Fitting a nanobody to a helix end and loop of a putative CobE protein

How does a binder grip a surface where a helix ends and runs into a loop? This site on a putative CobE protein from Alphaproteobacteria puts charged side chains, small alanines, greasy leucines and exposed backbone close together. Any polar group that a binder covers must give up its water, and any side chain it adds must find room.

The target sequence is: MIAIGLGCRKTCPCDDIVLLVHACLRDAALTSAPAGLFTIDEKREETGLIEAAAKLGLPLAFLDRATLAKAAPRAKTRSERVQSLFNLPSIAETAALAGAGEDSHLLLPRIARGFATCAIAESLS

The starting nanobody sequence is: QLQLVESGGGLVQAGGSMRLSCAASRNIIDYSMGWHRQAPGKQRELVAKIADDNIRYADSVKGRFTISRDNTKNTVYLQMNSLKVEDTAVYYCAAFNWITLEPYWGQGTQVTVSS

Residues are numbered sequentially along each chain, not by an antibody scheme. Every structure here, and every gain, loss or tie, is computed rather than measured.

Trial 1. Binder Ser32, in CDR1, rests on target Ala29 and hydrogen-bonds to the Leu30 backbone. Binder Phe96, in CDR3, covers the target loop from Leu30 to Pro34. What do S32N and F96L do together?

Result: Predicted affinity rises sharply, and both edits are kept. Asn32 bonds to the backbones of target Leu25 and Leu30, while Leu96 covers a shorter stretch of loop. Contact with target Leu25 passes from binder Trp98 to Leu101. The amide may help by bridging helix and loop, though the two edits cannot be credited separately.

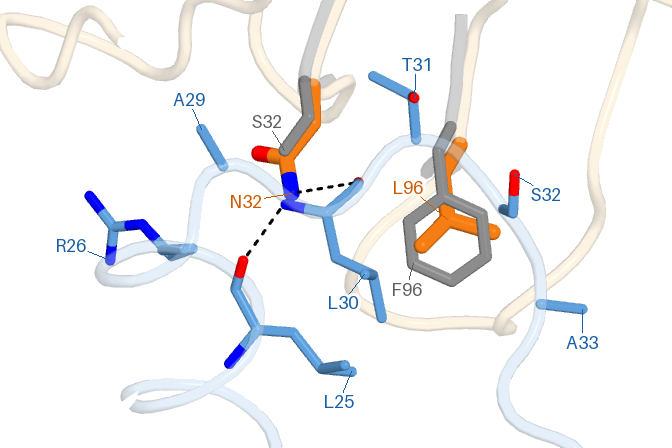
S32N and F96L near target Leu25, Ala29, Leu30 and Thr31, with old side chains gray, new ones orange and target residues blue. Dashes in these pictures mark polar contacts in a single prediction; a bond that most other predictions lack is treated as absent in the text.

Trial 2. Binder Asn32 has those two backbone bonds and lies against target Ala29 and Leu30. How does N32I, similar in size but nonpolar, compare?

Result: It is far inferior by the score. The model finds no reliable placement, plausibly because a branched hydrocarbon cannot replace the amide's hydrogen bonds.

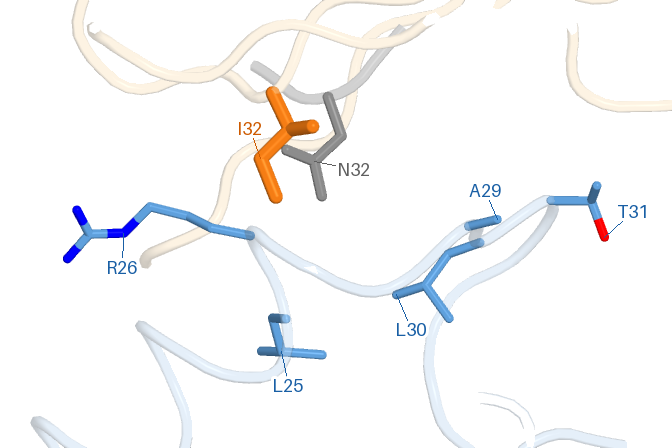
N32I beside target Leu25, Ala29 and Leu30.

Trial 3. In CDR2, binder Lys49 bonds to the backbone of target Ala28 and touches Ala29. What follows from K49W?

Result: The modelled interaction gets weaker. Trp49 instead bonds to the target's Leu30 backbone and leans on Thr31, while binder Asn32 loses its bond to target Leu25. The rigid ring seems to make its contacts at its neighbors' expense.

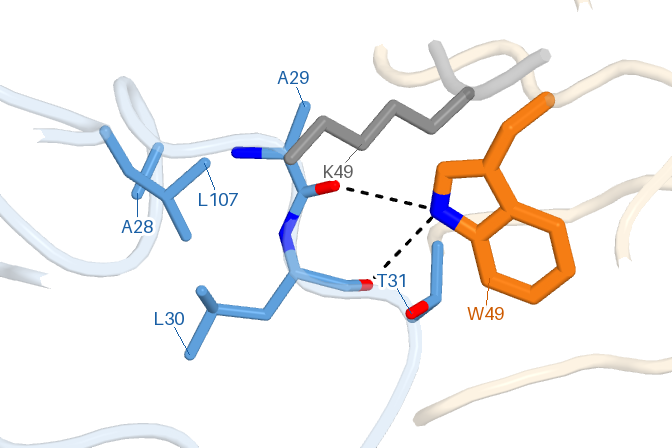
K49W with target Ala28 through Thr31.

Trial 4. Binder Asn54, also in CDR2, only grazes target Arg26, Asp27 and Ala29. What happens with the larger side chain of N54Y?

Result: Predicted affinity falls steeply. Tyr54 settles against target Ala28 and Ala29, but binder Arg56 loses its bond to the target's Asp27 backbone. The ring may disturb the polar fit around the helix end.

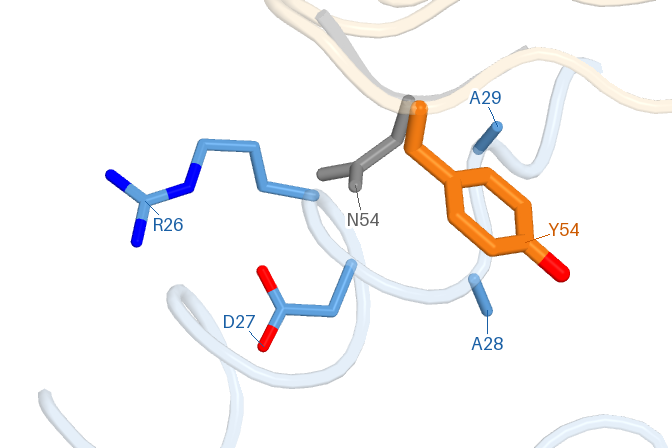
N54Y with target Arg26 through Ala29.

Trial 5. In CDR3, binder Ala95 scarcely reaches target Thr31, and the backbone of binder Ile99 bonds to target His22. How do A95R and I99L fare?

Result: The pair is far inferior by the score, with no dependable structure of the complex. A long, charged arginine may not fit where alanine sits, but either edit could be responsible.

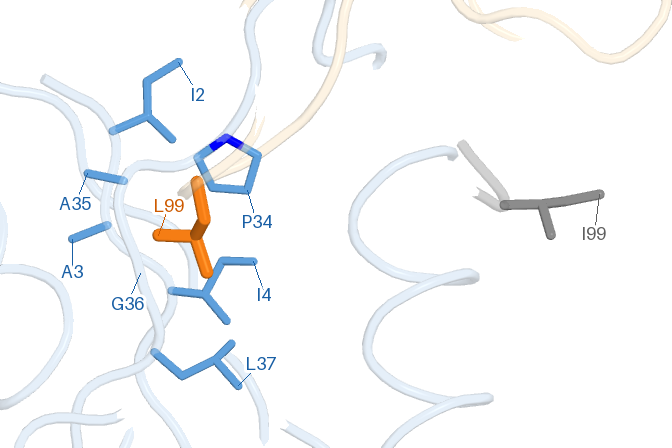
I99L, with the variant overlaid on the earlier design's pose and target Ile2 to Ile4 and Pro34 to Leu37 drawn.

Trial 6. Binder Asp52, in CDR2, forms a salt bridge with target Arg26. What does D52Y do by offering that arginine an aromatic ring?

Result: The modelled interaction gets much weaker. Tyr52 lies against Arg26, but the salt bridge is gone, as is the contact between binder Leu101 and target Leu56. Packing appears to be a poor substitute for charge pairing here.

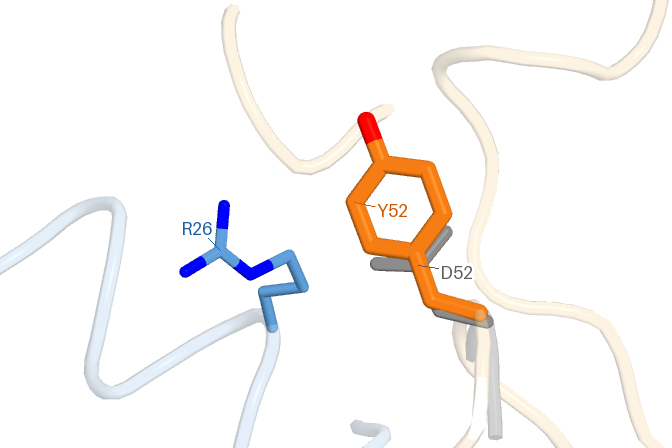
D52Y beside target Arg26.

Trial 7. Binder Gly34, in CDR1, brushes target Thr31, and binder Asn54 still sits lightly by target Arg26, Asp27 and Ala29. What comes of G34F with N54D?

Result: Predicted affinity falls a long way, and the binding geometry is uncertain. Phenylalanine could crowd the space left by glycine, or the new carboxylate could repel target Asp27.

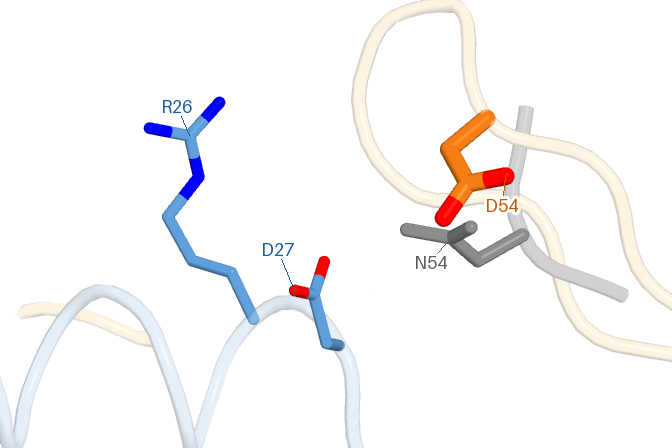
N54D near target Arg26 and Asp27.

Trial 8. Binder Arg56, in CDR2, bonds to the backbones of target Asp27 and Leu107 and touches Ala28. Which way does R56H move the prediction?

Result: Predicted affinity rises, and R56H joins the best design so far. His56 keeps only the Asp27 bond, while binder Asn54 gains one to the target's Arg26 backbone. A shorter side chain may let CDR2 seat better, although the contacts alone do not clearly explain the gain.

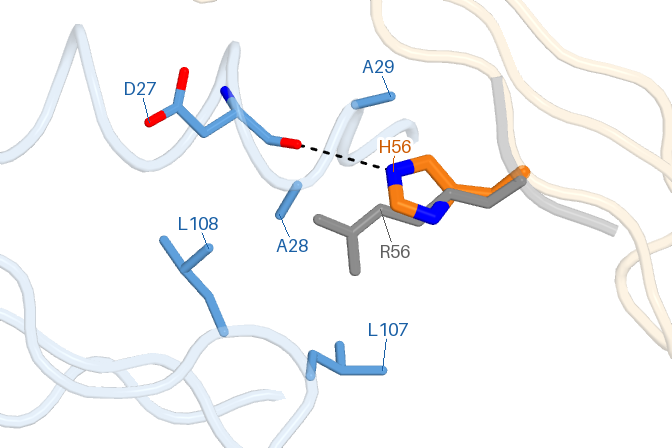
R56H with target Asp27, Ala28 and Leu107.

Trial 9. Binder Ala51 sits against target Arg26 and Ala29, while binder Asp53 has no consistent partner on the target. How do A51S and D53I affect this part of CDR2?

Result: The modelled interaction gets stronger, and both edits carry forward. Ser51 adds a bond to the target's Arg26 backbone, and Ile53 lies over Arg26 and Asp27. Binder Asn54 trades its Arg26 bond for bonds to the backbone and side chain of target Asp27, while binder Ile99 and Leu101 let go of target His22 and Leu25, respectively. The hydroxyl, the added packing and the removal of a negative charge near Asp27 could each contribute.

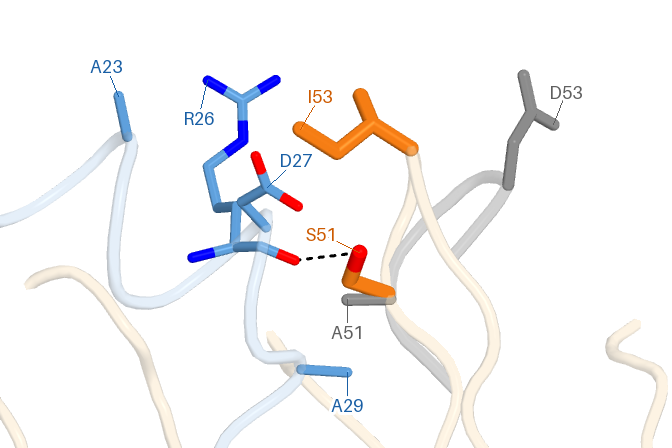
A51S and D53I with target Arg26, Asp27 and Ala29.

Trial 10. Binder Asn32 still bridges target Leu25 and Leu30, and binder Leu101, in CDR3, touches target Leu58. What is the effect of N32T with L101F?

Result: This variant is far inferior by the score and has no trustworthy placement. Threonine may be too short to span both backbone sites, though the bulkier Phe101 could also matter.

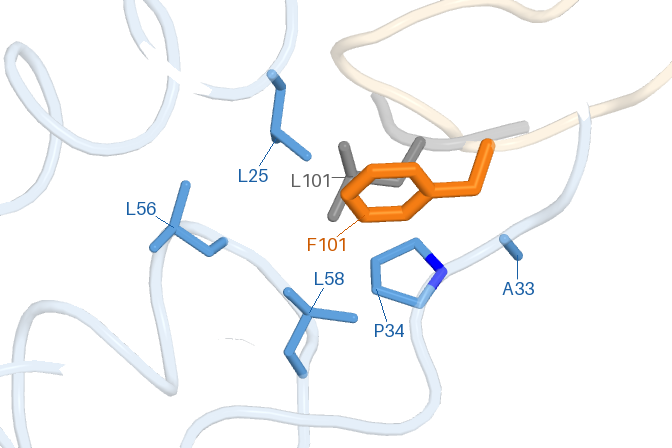
L101F among target Leu25, Pro34, Leu56 and Leu58.

Trial 11. Binder Met33, in CDR1, makes only glancing contact with target Thr31. Where does the polar swap M33N leave the design?

Result: Predicted affinity is essentially unchanged, and the edit is not kept. Asn33 is just as marginal a neighbor of Thr31, which suggests that neither side chain does much at the interface.

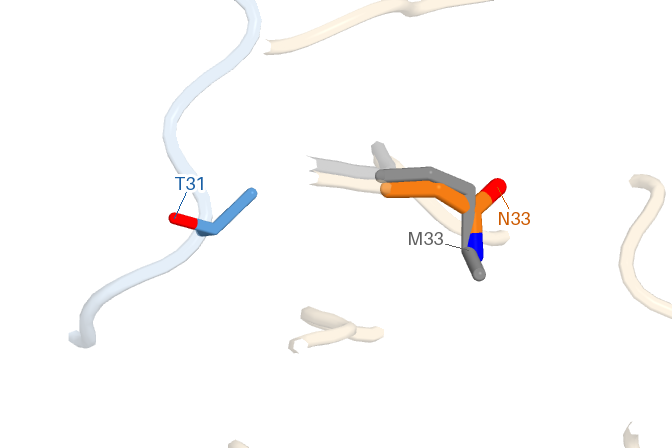
M33N near target Thr31.

Trial 12. Binder Lys49 retains its bond to the target's Ala28 backbone and its contact with Ala29. How does the compact ring of K49H perform?

Result: Predicted affinity falls. His49 lies along target Ala29 to Thr31, bonding to the Ala29 backbone and to Thr31. Like tryptophan, it gives up the Ala28 bond, so lysine's flexible reach or its charge may be worth more than extra contact.

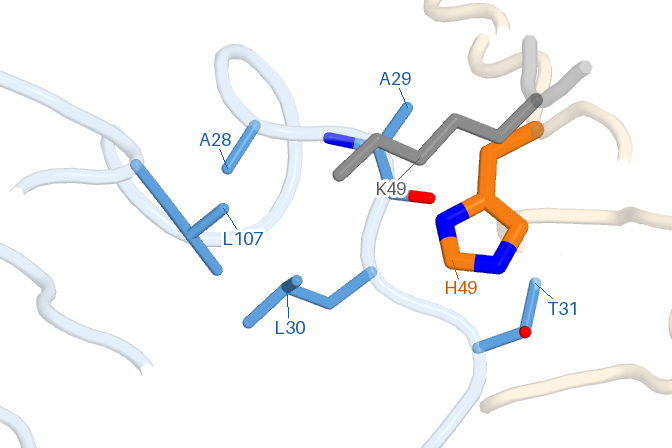
K49H with target Ala28 through Thr31.

Trial 13. Binder Trp98, in CDR3, covers target His22, Leu25 and Arg26, while binder Asn32 holds its backbone bridge. What happens under N32S and W98Y?

Result: The modelled interaction gets weaker. Binder Ser32 keeps only its contact with target Ala29, and Tyr98 misses target His22, which binder Ile99 picks up. Binder Asn54 also loses its bond to the side chain of target Asp27. The missing bridge is a plausible cause, but the smaller ring may share the blame.

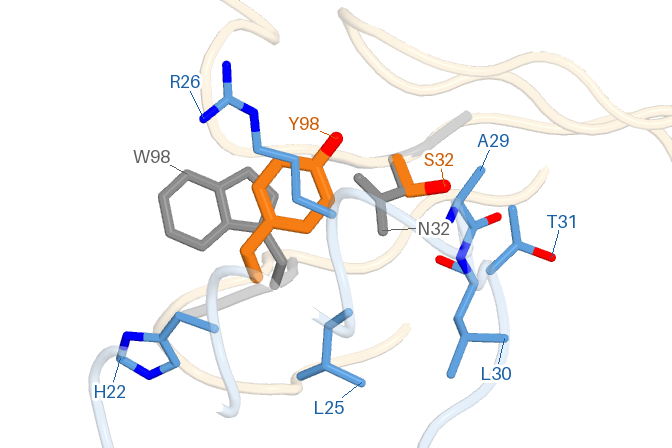
N32S and W98Y with target His22, Leu25, Arg26, Ala29 and Leu30.

Trial 14. Binder Ile50 hardly meets target Ala29, whereas binder Ser51 nestles against target Arg26 and Ala29 and bonds to the Arg26 backbone. What do I50V and S51D bring?

Result: Predicted affinity falls sharply, and no convincing complex emerges. Aspartate cannot donate a hydrogen bond as serine can and might bury a charge, although the effect of I50V is not separated out.

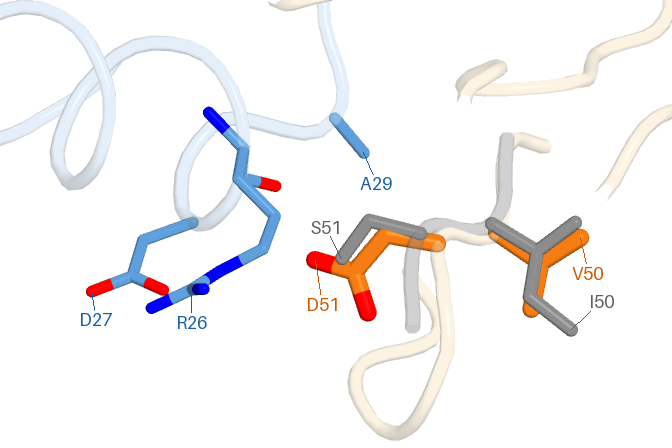
I50V and S51D near target Arg26, Asp27 and Ala29.

Trial 15. The target residues around binder Asn32, namely Leu25, Ala29 and Leu30, all have nonpolar side chains. How does N32F suit them?

Result: It is far inferior by the score, and its contacts cannot be read reliably. As with isoleucine, the likely lesson is that this position needs to satisfy the target's polar backbone, whatever side chains that backbone carries.

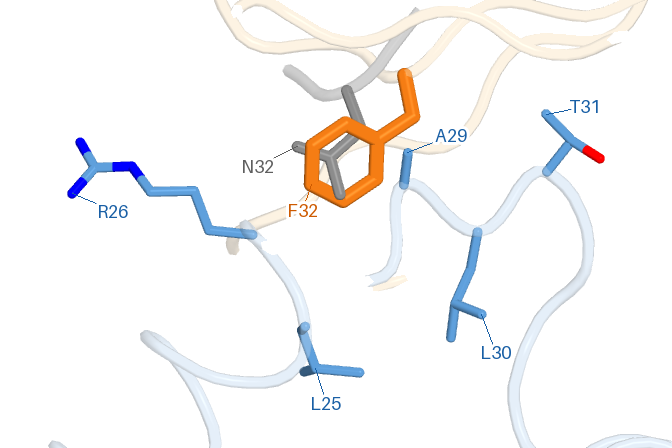
N32F beside target Leu25, Ala29 and Leu30.

Trial 16. Binder Ser51 sits at target Arg26 and Ala29, and binder Leu96 runs along target Leu30 to Ala33. What do S51W and L96H change?

Result: The modelled interaction gets much weaker, with no settled binding arrangement. Tryptophan may overfill a small space, and histidine may suit the loop less well than leucine or phenylalanine.

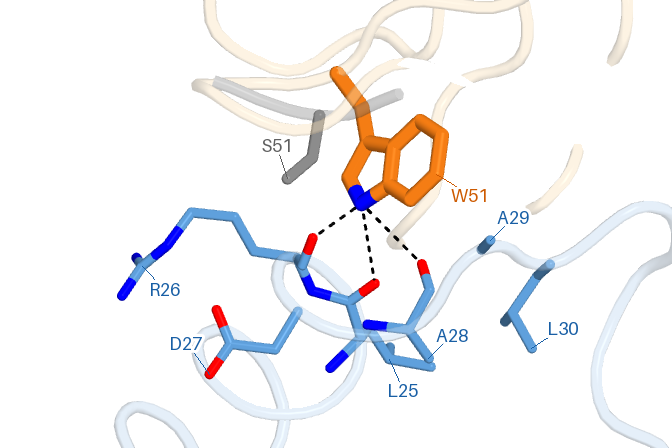
S51W with target Leu25 through Leu30.

The best design overall comes from trial 9. It carries S32N, A51S, D53I, R56H and F96L, is far superior to the start by the score, and has a confidently predicted interface.

Its sequence is: QLQLVESGGGLVQAGGSMRLSCAASRNIIDYNMGWHRQAPGKQRELVAKISDINIHYADSVKGRFTISRDNTKNTVYLQMNSLKVEDTAVYYCAALNWITLEPYWGQGTQVTVSS

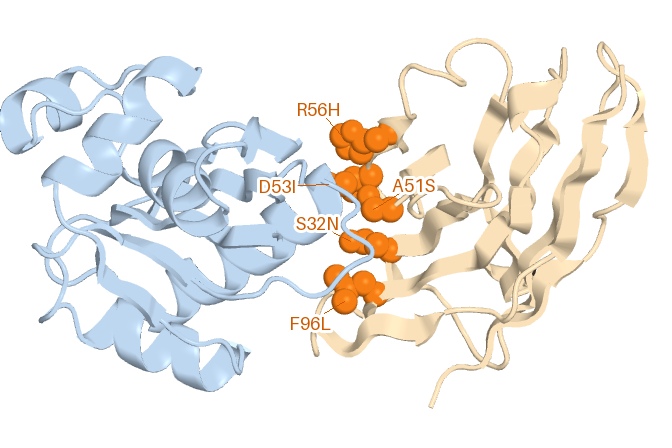
The whole final complex, with the target pale blue, the binder pale orange and side chains that differ from the start as orange spheres.

The predictions favor a binder that hydrogen-bonds to the target's backbone where helix turns into loop. On the binder, that means an amide at position 32 to bridge target Leu25 and Leu30, lysine at 49 to reach target Ala28, and compact polar residues, Ser51, Asn54 and His56, along target Arg26 and Asp27. Binder Asp52 supplies the negative charge for target Arg26, and framework His36 bonds to target Thr31.

Around this polar center, the favored design packs Ile53 over target Arg26 and Asp27, Trp98 on the helix, Leu96 and Pro103 on the loop, and Leu101 on target Leu58, though none of these is tested alone. The predictions argue against nonpolar replacements at binder position 32, rings at 49, and tyrosine at 52 or 54. Less certainly, since those edits come in pairs, they discourage bulky or charged replacements for the small residues at 34, 51 and 95.